# Design review: an antibody Fv against a Solirubrobacterales DUF448 domain-containing protein

Target sequence: MVVVARSPIRTCVGCRSTHPQNQLVRLAAHEGHVVPDPARALPGRGAYVCGAACLEQAVKRRALPRAFRQKVAIPVDLVESIG

Starting Fv: VH: EVQLVESGAEVKKPGSSVKVSCKASGGTRTSYASSWVRQAPGQGLEWMGRISLKYGKARYAQKFQGRVTITADESTSTAYMELSSLRSEDTAVYYCARTWRLFIYLAPNYWGQGTTVTVSS VL: QSALTQPASVSGSLGQSVTISCTGTSSDIGDLDYVSWYQQHPGKAPNLMIYDGNRQPGVSNRFSGSKSGNTASLTISGLQAEDEADYYCSSLESLTTLVFGGGTKLTVL

Modelled complex:
Amino acid sequence: MVVVARSPIRTCVGCRSTHPQNQLVRLAAHEGHVVPDPARALPGRGAYVCGAACLEQAVKRRALPRAFRQKVAIPVDLVESIG
Amino acid sequence: EVQLVESGAEVKKPGSSVKVSCKASGGTRTSYASSWVRQAPGQGLEWMGRISLKYGKARYAQKFQGRVTITADESTSTAYMELSSLRSEDTAVYYCARTWRLFIYLAPNYWGQGTTVTVSS
Amino acid sequence: QSALTQPASVSGSLGQSVTISCTGTSSDIGDLDYVSWYQQHPGKAPNLMIYDGNRQPGVSNRFSGSKSGNTASLTISGLQAEDEADYYCSSLESLTTLVFGGGTKLTVL
């Protein structure tokens, strides 16, 4: 019997629905600004979005500073960086 | 500290195309987006579109979709806007603008001097 | 096409305060997102003054931006002659697109 570890469940900060982590794009705060972290390589607290539409909701709701518990800059081309 | 220099004024006939260039100088190549805004005589500002300088992906206002093409050459810090199928209503000053700094949310904070394009028969 | 409505003109006397409004014109816009204000003197390019309620560096504290629901406001206190210009608001339409208001001509009396 092979035991497969399940992905943690995360809340998308845009739509606020829960999903397995592997179905979400991880964002990280790096040097005071938001970057995509699809490889989950950057340390610290993550924020998760389903995709570009949810990223837009998160920015409009000002949800990213809250998710990171700090002020963060939003690059003007962040949506392009997540695909 | 950054200067945006646009190409010179142009006079065009209806049905033709125009391509305006915008070169950044005097600063670093850390800009994230290059935008184009036009202003017809006596009229307001009209956002046309933008390009991500890093990713090369352009987005356009719905009004201009299909007639405008925005491109960039990151190696020369130059952006281009081409507007096709020109009409007399396209007579305007065409501004390029850049968004530097991570705190500026699509708000262009560096502007070129404007390029006057006149469309007349 | 402008989804943002500004008054065509406003006027005020030297030393007074004026407020220029910027209102979303479609029920689909809802609250205005990331509103910016630009000043434009005749023959010159626009100049960014306020972005998301913050003054651009070098902009006098006589200029302030505020927002409530579907309306953003630019307030200019202590009017001076050099404040006579056209003023434009902008709002995010999406993370990659924005719209300008129609502009307001400020006359200083």

## The site

Binder residues carry HC (heavy chain) or LC (light chain), and residues without a prefix belong to the target. Numbering is sequential along each chain. Every structure and every effect on binding described here comes from computation rather than experiment.

The heavy chain meets a largely nonpolar loop, Ala73 to Val76, and the acidic Asp77 and Glu80 beyond it. HC CDR-H3 lies along the loop, while HC CDR-H2 faces the acids. The light chain covers a helix bearing Leu55, Glu56, Val59 and Lys60, along with nearby Arg62. The starting Fv serves as the current lead until a variant beats it.

## Around Val76 and Asp77

The first variant combines HC S52E, L102F and F103V with LC T96N. Predicted affinity worsens. HC Ser52 in CDR-H2 hydrogen-bonds to Asp77, whereas glutamate sets a negative charge beside that acid, a likely penalty. In CDR-H3, HC Phe102 adds contact with Ile74, but HC Val103 gives up Ala73. LC Asn96 stays peripheral.

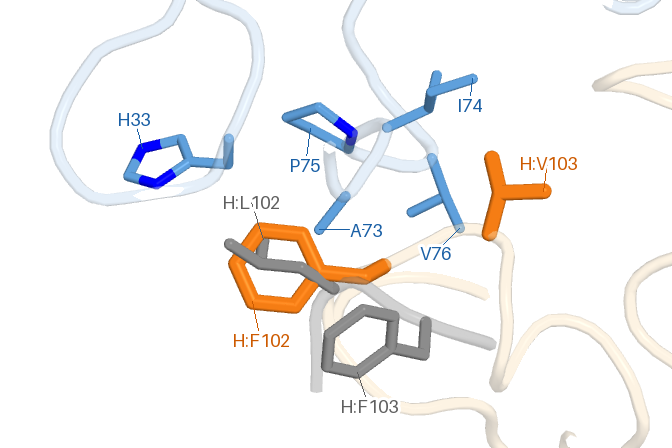
HC L102F and F103V, with old side chains gray and new ones orange, beside target His33 and Ala73 to Val76 in blue. The close-ups each come from a single predicted structure, whose polar contacts are dashed; the text counts only contacts that most of the models share.

Once HC Y32V, R50L and R59H are introduced, the modelled interaction weakens. HC Val32 in CDR-H1 keeps Val76 but no longer reaches Asp77. Leucine cannot reproduce the hydrogen bond from HC Arg50 to the Val76 backbone, or its salt bridge with Glu80. A new hydrogen bond from HC His59 to Glu80 is apparently too little compensation.

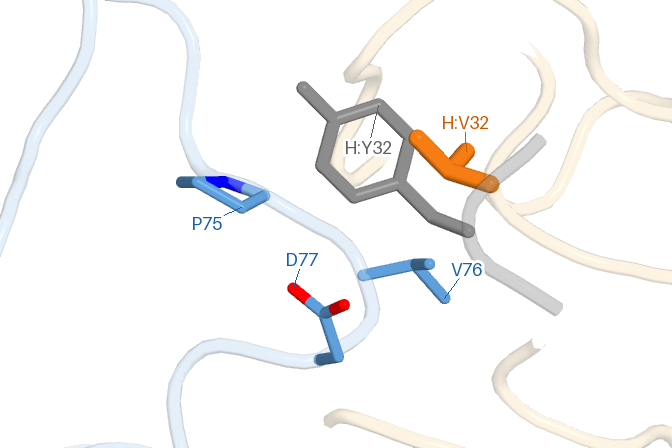
HC Y32V beside target Pro75, Val76 and Asp77.

The HC Y32D, S52R, Y55W and L102F variant loses much of its predicted affinity. No reliable pose emerges, so contacts cannot explain the loss. An acid near Asp77 and extra bulk in CDR-H2 are possible causes.

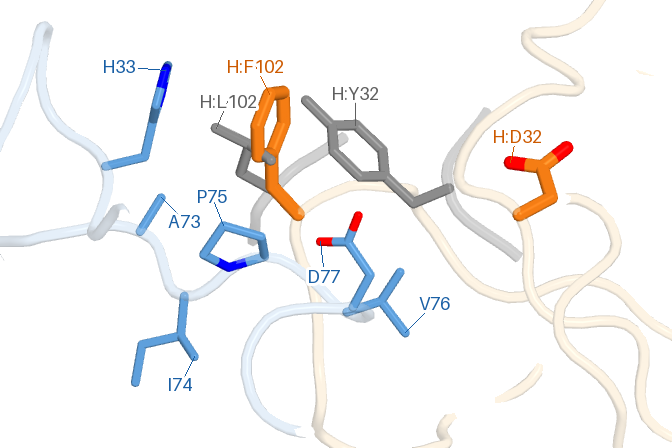
HC L102F and Y32D with target His33 and Ala73 to Asp77.

## The helix and the adjoining loops

HC T99F with LC D52V and L95Y is expected to weaken binding. LC Leu95 in CDR-L3 nestles among Leu55, Glu56, Val59 and Val79; tyrosine keeps only Glu56, suggesting a poor fit to this mostly aliphatic patch. LC Val52 in CDR-L2 forfeits the salt bridge to Arg62, while HC Phe99 rests on Val76 as the threonine does.

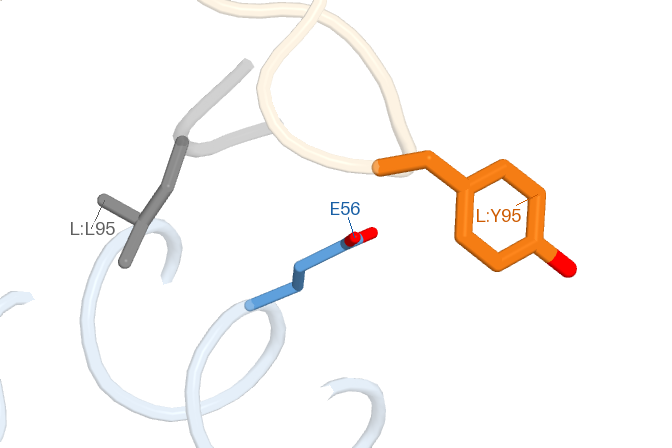
LC L95Y near target Glu56, with the old binder laid onto the new pose.

Next comes HC Y32R with LC Y34L and E93Y. Computed affinity falls. HC Arg32 keeps Val76 and forms a salt bridge with Asp77, but LC Leu34 in CDR-L1 loses the tyrosine's hydrogen bond to the Val59 backbone and its packing against Val59 and Arg62. LC Tyr93 finds no lasting partner. The light-chain losses may outweigh the new charge pair.

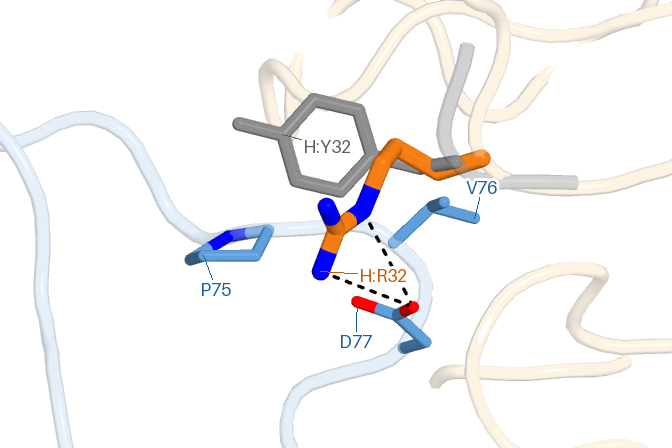
HC Y32R beside target Pro75, Val76 and Asp77.

## The heavy-chain face from Ala73 to Ser81

With HC S52N, T99D and L106N in place, the predicted interaction weakens. HC Asn52 loses the hydrogen bond to Asp77, and HC Asp99 and HC Asn106 both leave Val76, whose nonpolar side chain probably suits them poorly. The Val76 backbone gains a hydrogen bond with HC Leu102 but loses the one from HC Arg50.

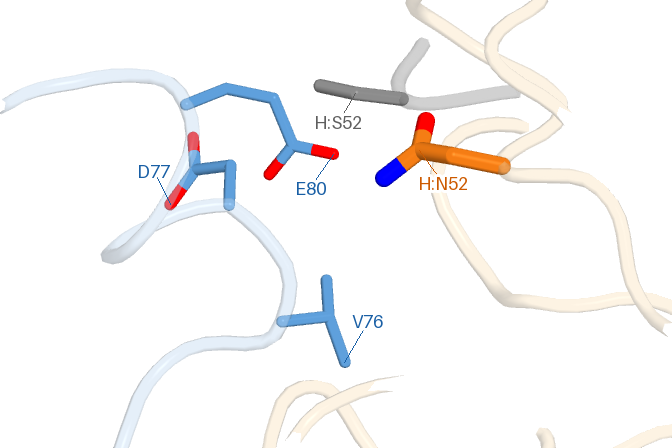
HC S52N with target Val76, Asp77 and Glu80.

The HC T99S, L102G, Y105P and N109D variant roughly keeps its predicted affinity, and the current lead stays. Side-chain packing is lost at HC positions 99, 102 and 105, and HC Asp109 makes no lasting contact. In exchange, HC Gly102 bonds backbone to backbone with Val76, and HC Phe103 spreads onto His33, Ile74 and Pro75. CDR-H3 seems able to hold this loop in more than one way.

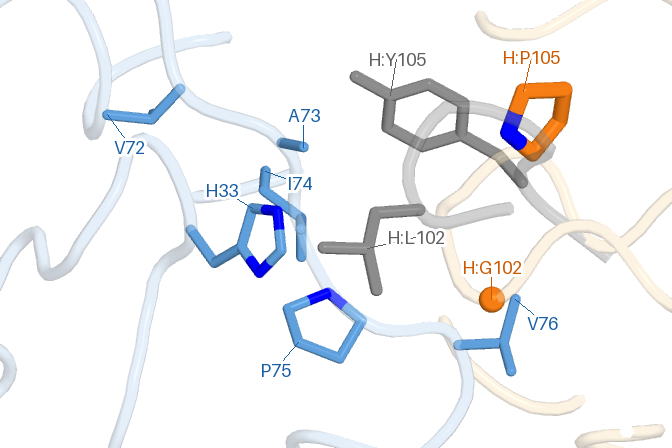
HC L102G and Y105P with target His33 and Val72 to Val76.

HC A33V, S52A, R101V and L102R together are expected to improve binding, and this variant becomes the current lead. HC Val33 in CDR-H1 packs against Val76, which alanine only grazes. HC Arg102 gives up His33 and Ala73, keeps Pro75 and adds a main-chain hydrogen bond with Val76. HC Ala52 stays against Glu80 without the bond to Asp77, and HC Val101 remains off the target. Elsewhere, LC Asp33 gains a salt bridge with Arg62. A closer fit around Val76 is a plausible explanation, though no single mutation can take the credit.

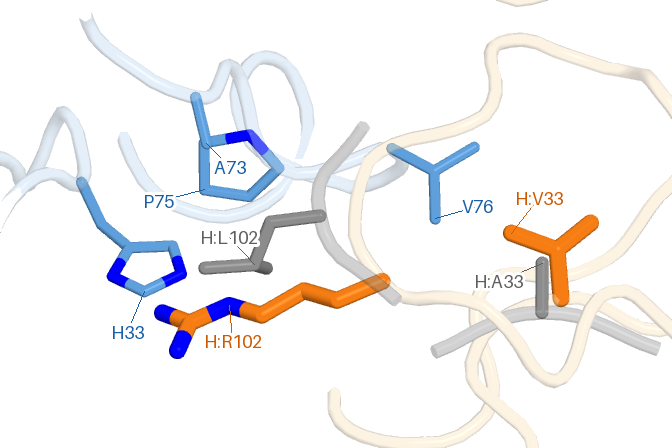
HC L102R and A33V with target His33, Ala73, Pro75 and Val76.

HC Y55T, R59Q and R102S are tried on this new lead. Predicted affinity drops sharply. The ring of HC Tyr55 in CDR-H2 spans Asp77, Glu80 and Ser81, while threonine reaches only Glu80. HC Ser102 loses both the Pro75 packing and the Val76 hydrogen bond, and HC Gln59 remains marginal. Loosening both loops at once probably accounts for the size of the drop.

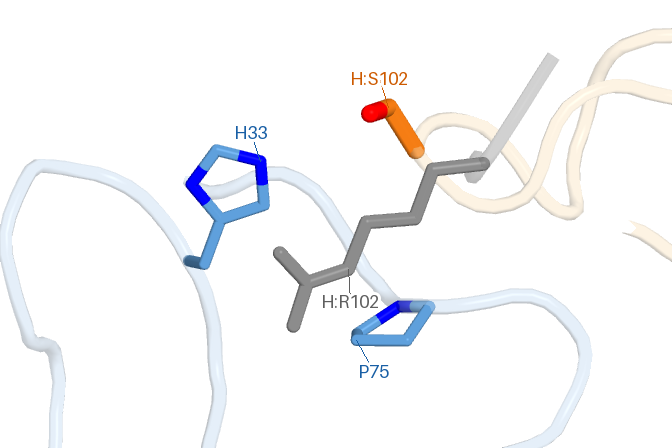
HC R102S beside target His33 and Pro75.

Once HC R102N and F103Y join LC D52Y and L95H, the computed interaction weakens. HC Asn102 loses its bond to Val76, although HC Val101, HC Tyr103 and LC His95 all bond to that backbone instead. Meanwhile, LC Tyr52 drops the Arg62 salt bridge and LC His95 lets go of Leu55. Extra hydrogen bonds to Val76 thus do not ensure a better design.

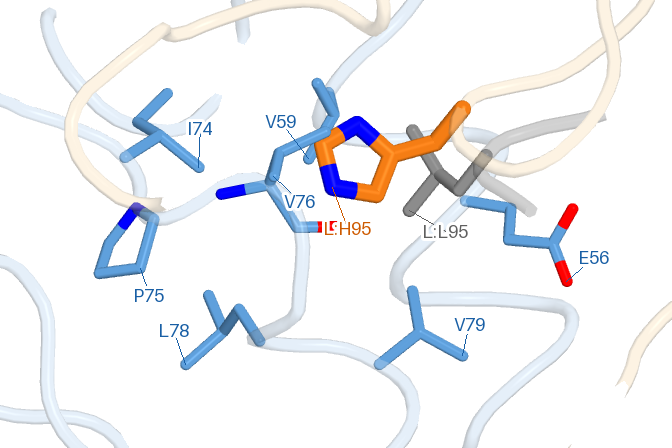
LC L95H among target Glu56, Val59, Val76 and Val79.

The HC S34I, F103K and Y105P variant loses affinity in the model. Removing the CDR-H3 aromatic rings takes away packing on Ala73 and Ile74, and the bond between HC Arg102 and Val76 also disappears. HC Ile34 does not engage the target. A new hydrogen bond from HC Ser31 to Asp77 seems insufficient to make up the difference.

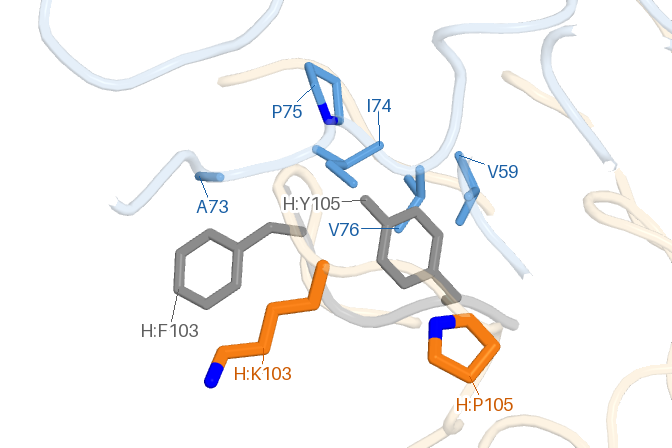
HC F103K and Y105P with target Val59 and Ala73 to Val76.

HC K54R, I104G and Y105P are expected to leave binding about as it is, and they are not carried forward. Proline again gives up the tyrosine's packing on Ile74. This time, HC Gly104 bonds to the Ile74 backbone and HC Arg54 in CDR-H2 forms a salt bridge with Asp77, which may balance the loss.

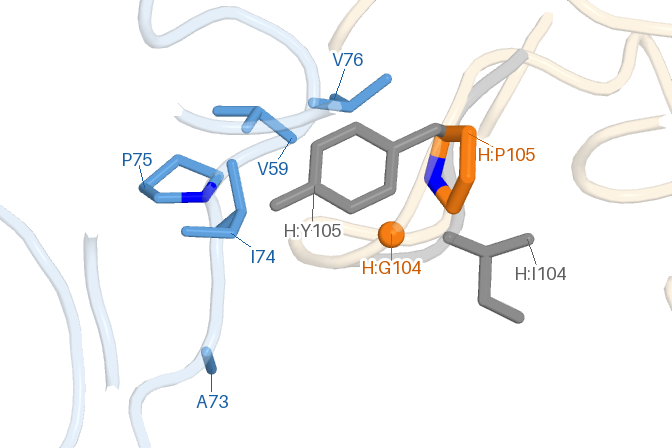
HC Y105P and I104G with target Val59 and Ala73 to Val76.

## The charged flanks at Glu80 and Arg62

HC K57N is combined with LC D33Y and L95K. Predicted affinity worsens greatly, and the pose is too uncertain to interpret. In the current lead, HC Lys57 bonds to the Glu80 backbone, LC Asp33 pairs with Arg62, and LC Leu95 occupies the aliphatic patch, where burying a lysine's charge could be costly.

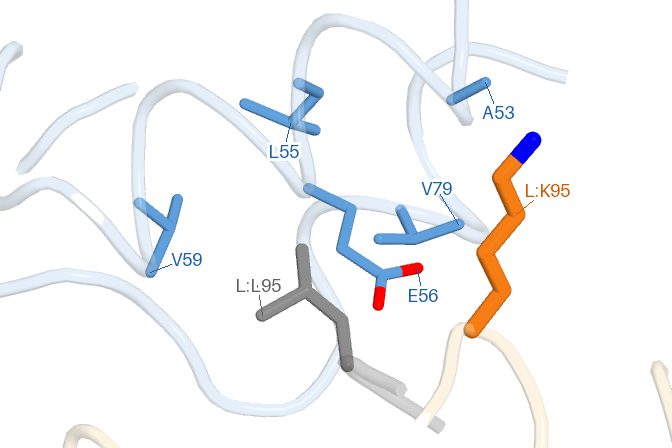
LC L95K near target Leu55, Glu56, Val59 and Val79, with the variant laid onto the earlier design's pose.

With HC A52H, Y55N, R59H and R102Y introduced, the modelled interaction weakens markedly. HC Asn55 only brushes the surface that tyrosine covers, and HC Lys57 loses its bond to Glu80. HC His52 shifts to Asp77, while HC His59 meets Glu80. HC Tyr102 lies on His33 and Pro75 without bonding to Val76, although its neighbours gain backbone bonds to the loop. Disruption of CDR-H2 is a likely contributor.

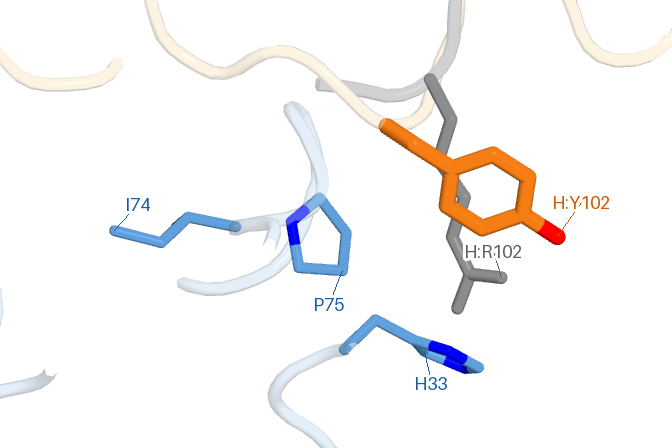
HC R102Y with target His33, Ile74 and Pro75.

The variant carrying HC K54H and L106W with LC D52Y and S94E loses a great deal of predicted affinity. Without a dependable pose, the cause remains open. It removes an acidic partner of Arg62, adds bulk near Val76 and places an acid near Glu56, any of which could hurt.

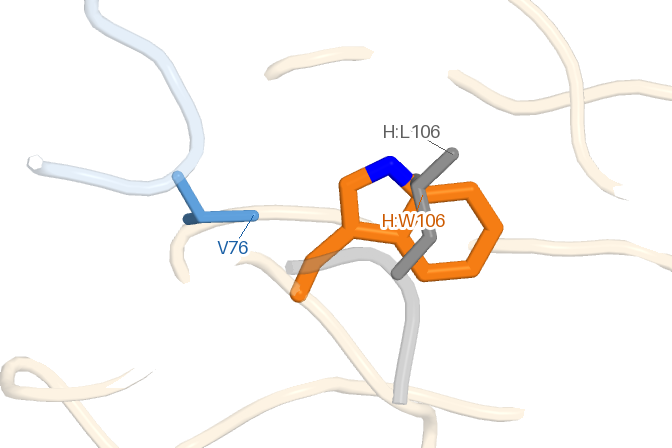
HC L106W near target Val76, with the variant laid onto the earlier design's pose.

## The light-chain face from Leu55 to Arg62

HC L106F with LC L32Y and L98Y is expected to improve binding, and all three mutations enter the current lead. LC Leu32 in CDR-L1 has no stable contact, whereas tyrosine lies against Glu56, Val59 and Lys60 and hydrogen-bonds to Glu56. A ring with a polar tip suits such a mixed surface. Neighbouring LC Asp31 also settles against Lys60. Because LC Tyr98 only grazes Val76 and HC Phe106 has no lasting contact, LC Tyr32 makes the clearest structural change, though its effect is not isolated.

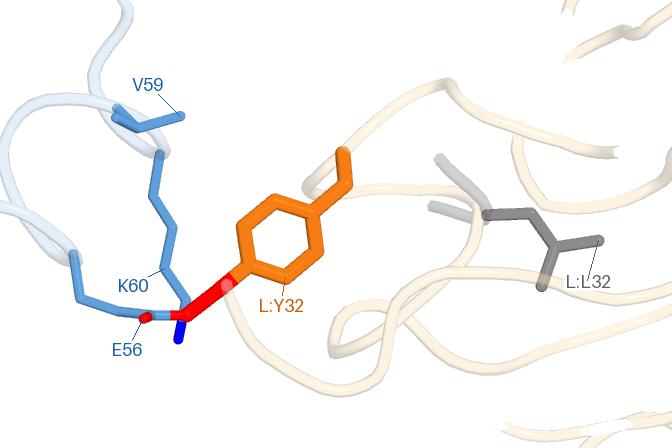
LC L32Y with target Glu56, Val59 and Lys60, with the old binder laid onto the new pose.

LC Y32F, D33N and L95G follow. Computed affinity is about maintained, and the current lead stays. Lacking the hydroxyl, LC Phe32 moves to Arg61 and Arg62. LC Asn33 trades the Arg62 salt bridge for packing on Lys60, and LC Gly95 largely vacates the aliphatic patch. New hydrogen bonds from LC Ser27 to Lys60, and contact between HC Lys57 and Gly83, suggest a compensating rearrangement.

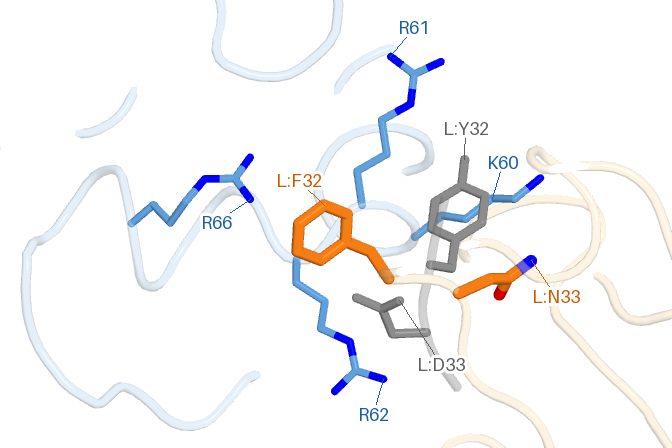
LC Y32F and D33N near target Lys60, Arg61 and Arg62, with the old binder laid onto the new pose.

Once HC K54Y and LC Y32N and L95E are introduced, the predicted interaction weakens severely. The model settles on no trustworthy pose. Judging from the current lead, LC Asn32 would cover less of the helix, and LC Glu95 would put a negative charge among nonpolar residues and next to Glu56.

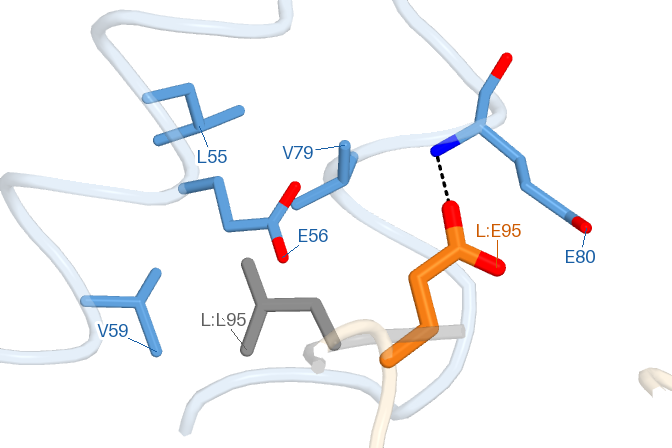
LC L95E with target Leu55, Glu56, Val59, Val79 and Glu80.

## The whole interface

The best design carries HC A33V, S52A, R101V, L102R and L106F with LC L32Y and L98Y. Its predicted binding is far better than that of the starting Fv, and its interface is modelled with moderate confidence.

Final Fv: VH: EVQLVESGAEVKKPGSSVKVSCKASGGTRTSYVSSWVRQAPGQGLEWMGRIALKYGKARYAQKFQGRVTITADESTSTAYMELSSLRSEDTAVYYCARTWVRFIYFAPNYWGQGTTVTVSS VL: QSALTQPASVSGSLGQSVTISCTGTSSDIGDYDYVSWYQQHPGKAPNLMIYDGNRQPGVSNRFSGSKSGNTASLTISGLQAEDEADYYCSSLESLTTYVFGGGTKLTVL

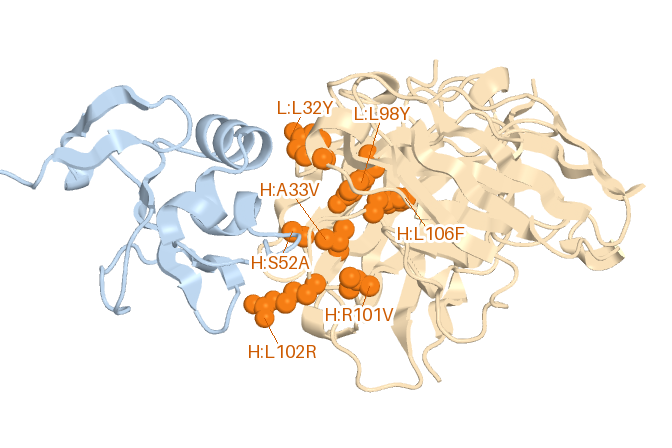
The final complex, with the target pale blue, the binder pale orange and side chains that differ from the start as orange spheres.

## What this target wants

Since every variant combines mutations, these preferences are inferences. Around Val76, the predictions favor compact nonpolar packing from HC Val33, with HC Arg50 and the main chain of HC Arg102 bonding to the target backbone. HC Phe103 adds a ring against His33 and Ala73. CDR-H3 tolerates some glycine and proline where fresh backbone bonds accompany the lost packing.

At Asp77 and Glu80, they favor basic HC Arg50 and HC Lys57, a small residue at HC position 52, and tyrosine at HC position 55. Every variant that enlarges the small residue fares worse, and every one that replaces that tyrosine fares far worse.

On the helix, they favor LC Tyr32 across Glu56, Val59 and Lys60, aliphatic LC Leu95 among Leu55, Val59 and Val79, and acidic LC Asp31 and LC Asp33 facing Lys60 and Arg62. Glycine at LC position 95 is tolerated in a rearranged interface, but the predictions argue against charged or aromatic residues there. They also discourage placing acids beside Glu56 or Asp77, and replacing HC Tyr32 or LC Asp52: neither is a main contact in the final model, yet every variant that changes either loses predicted affinity.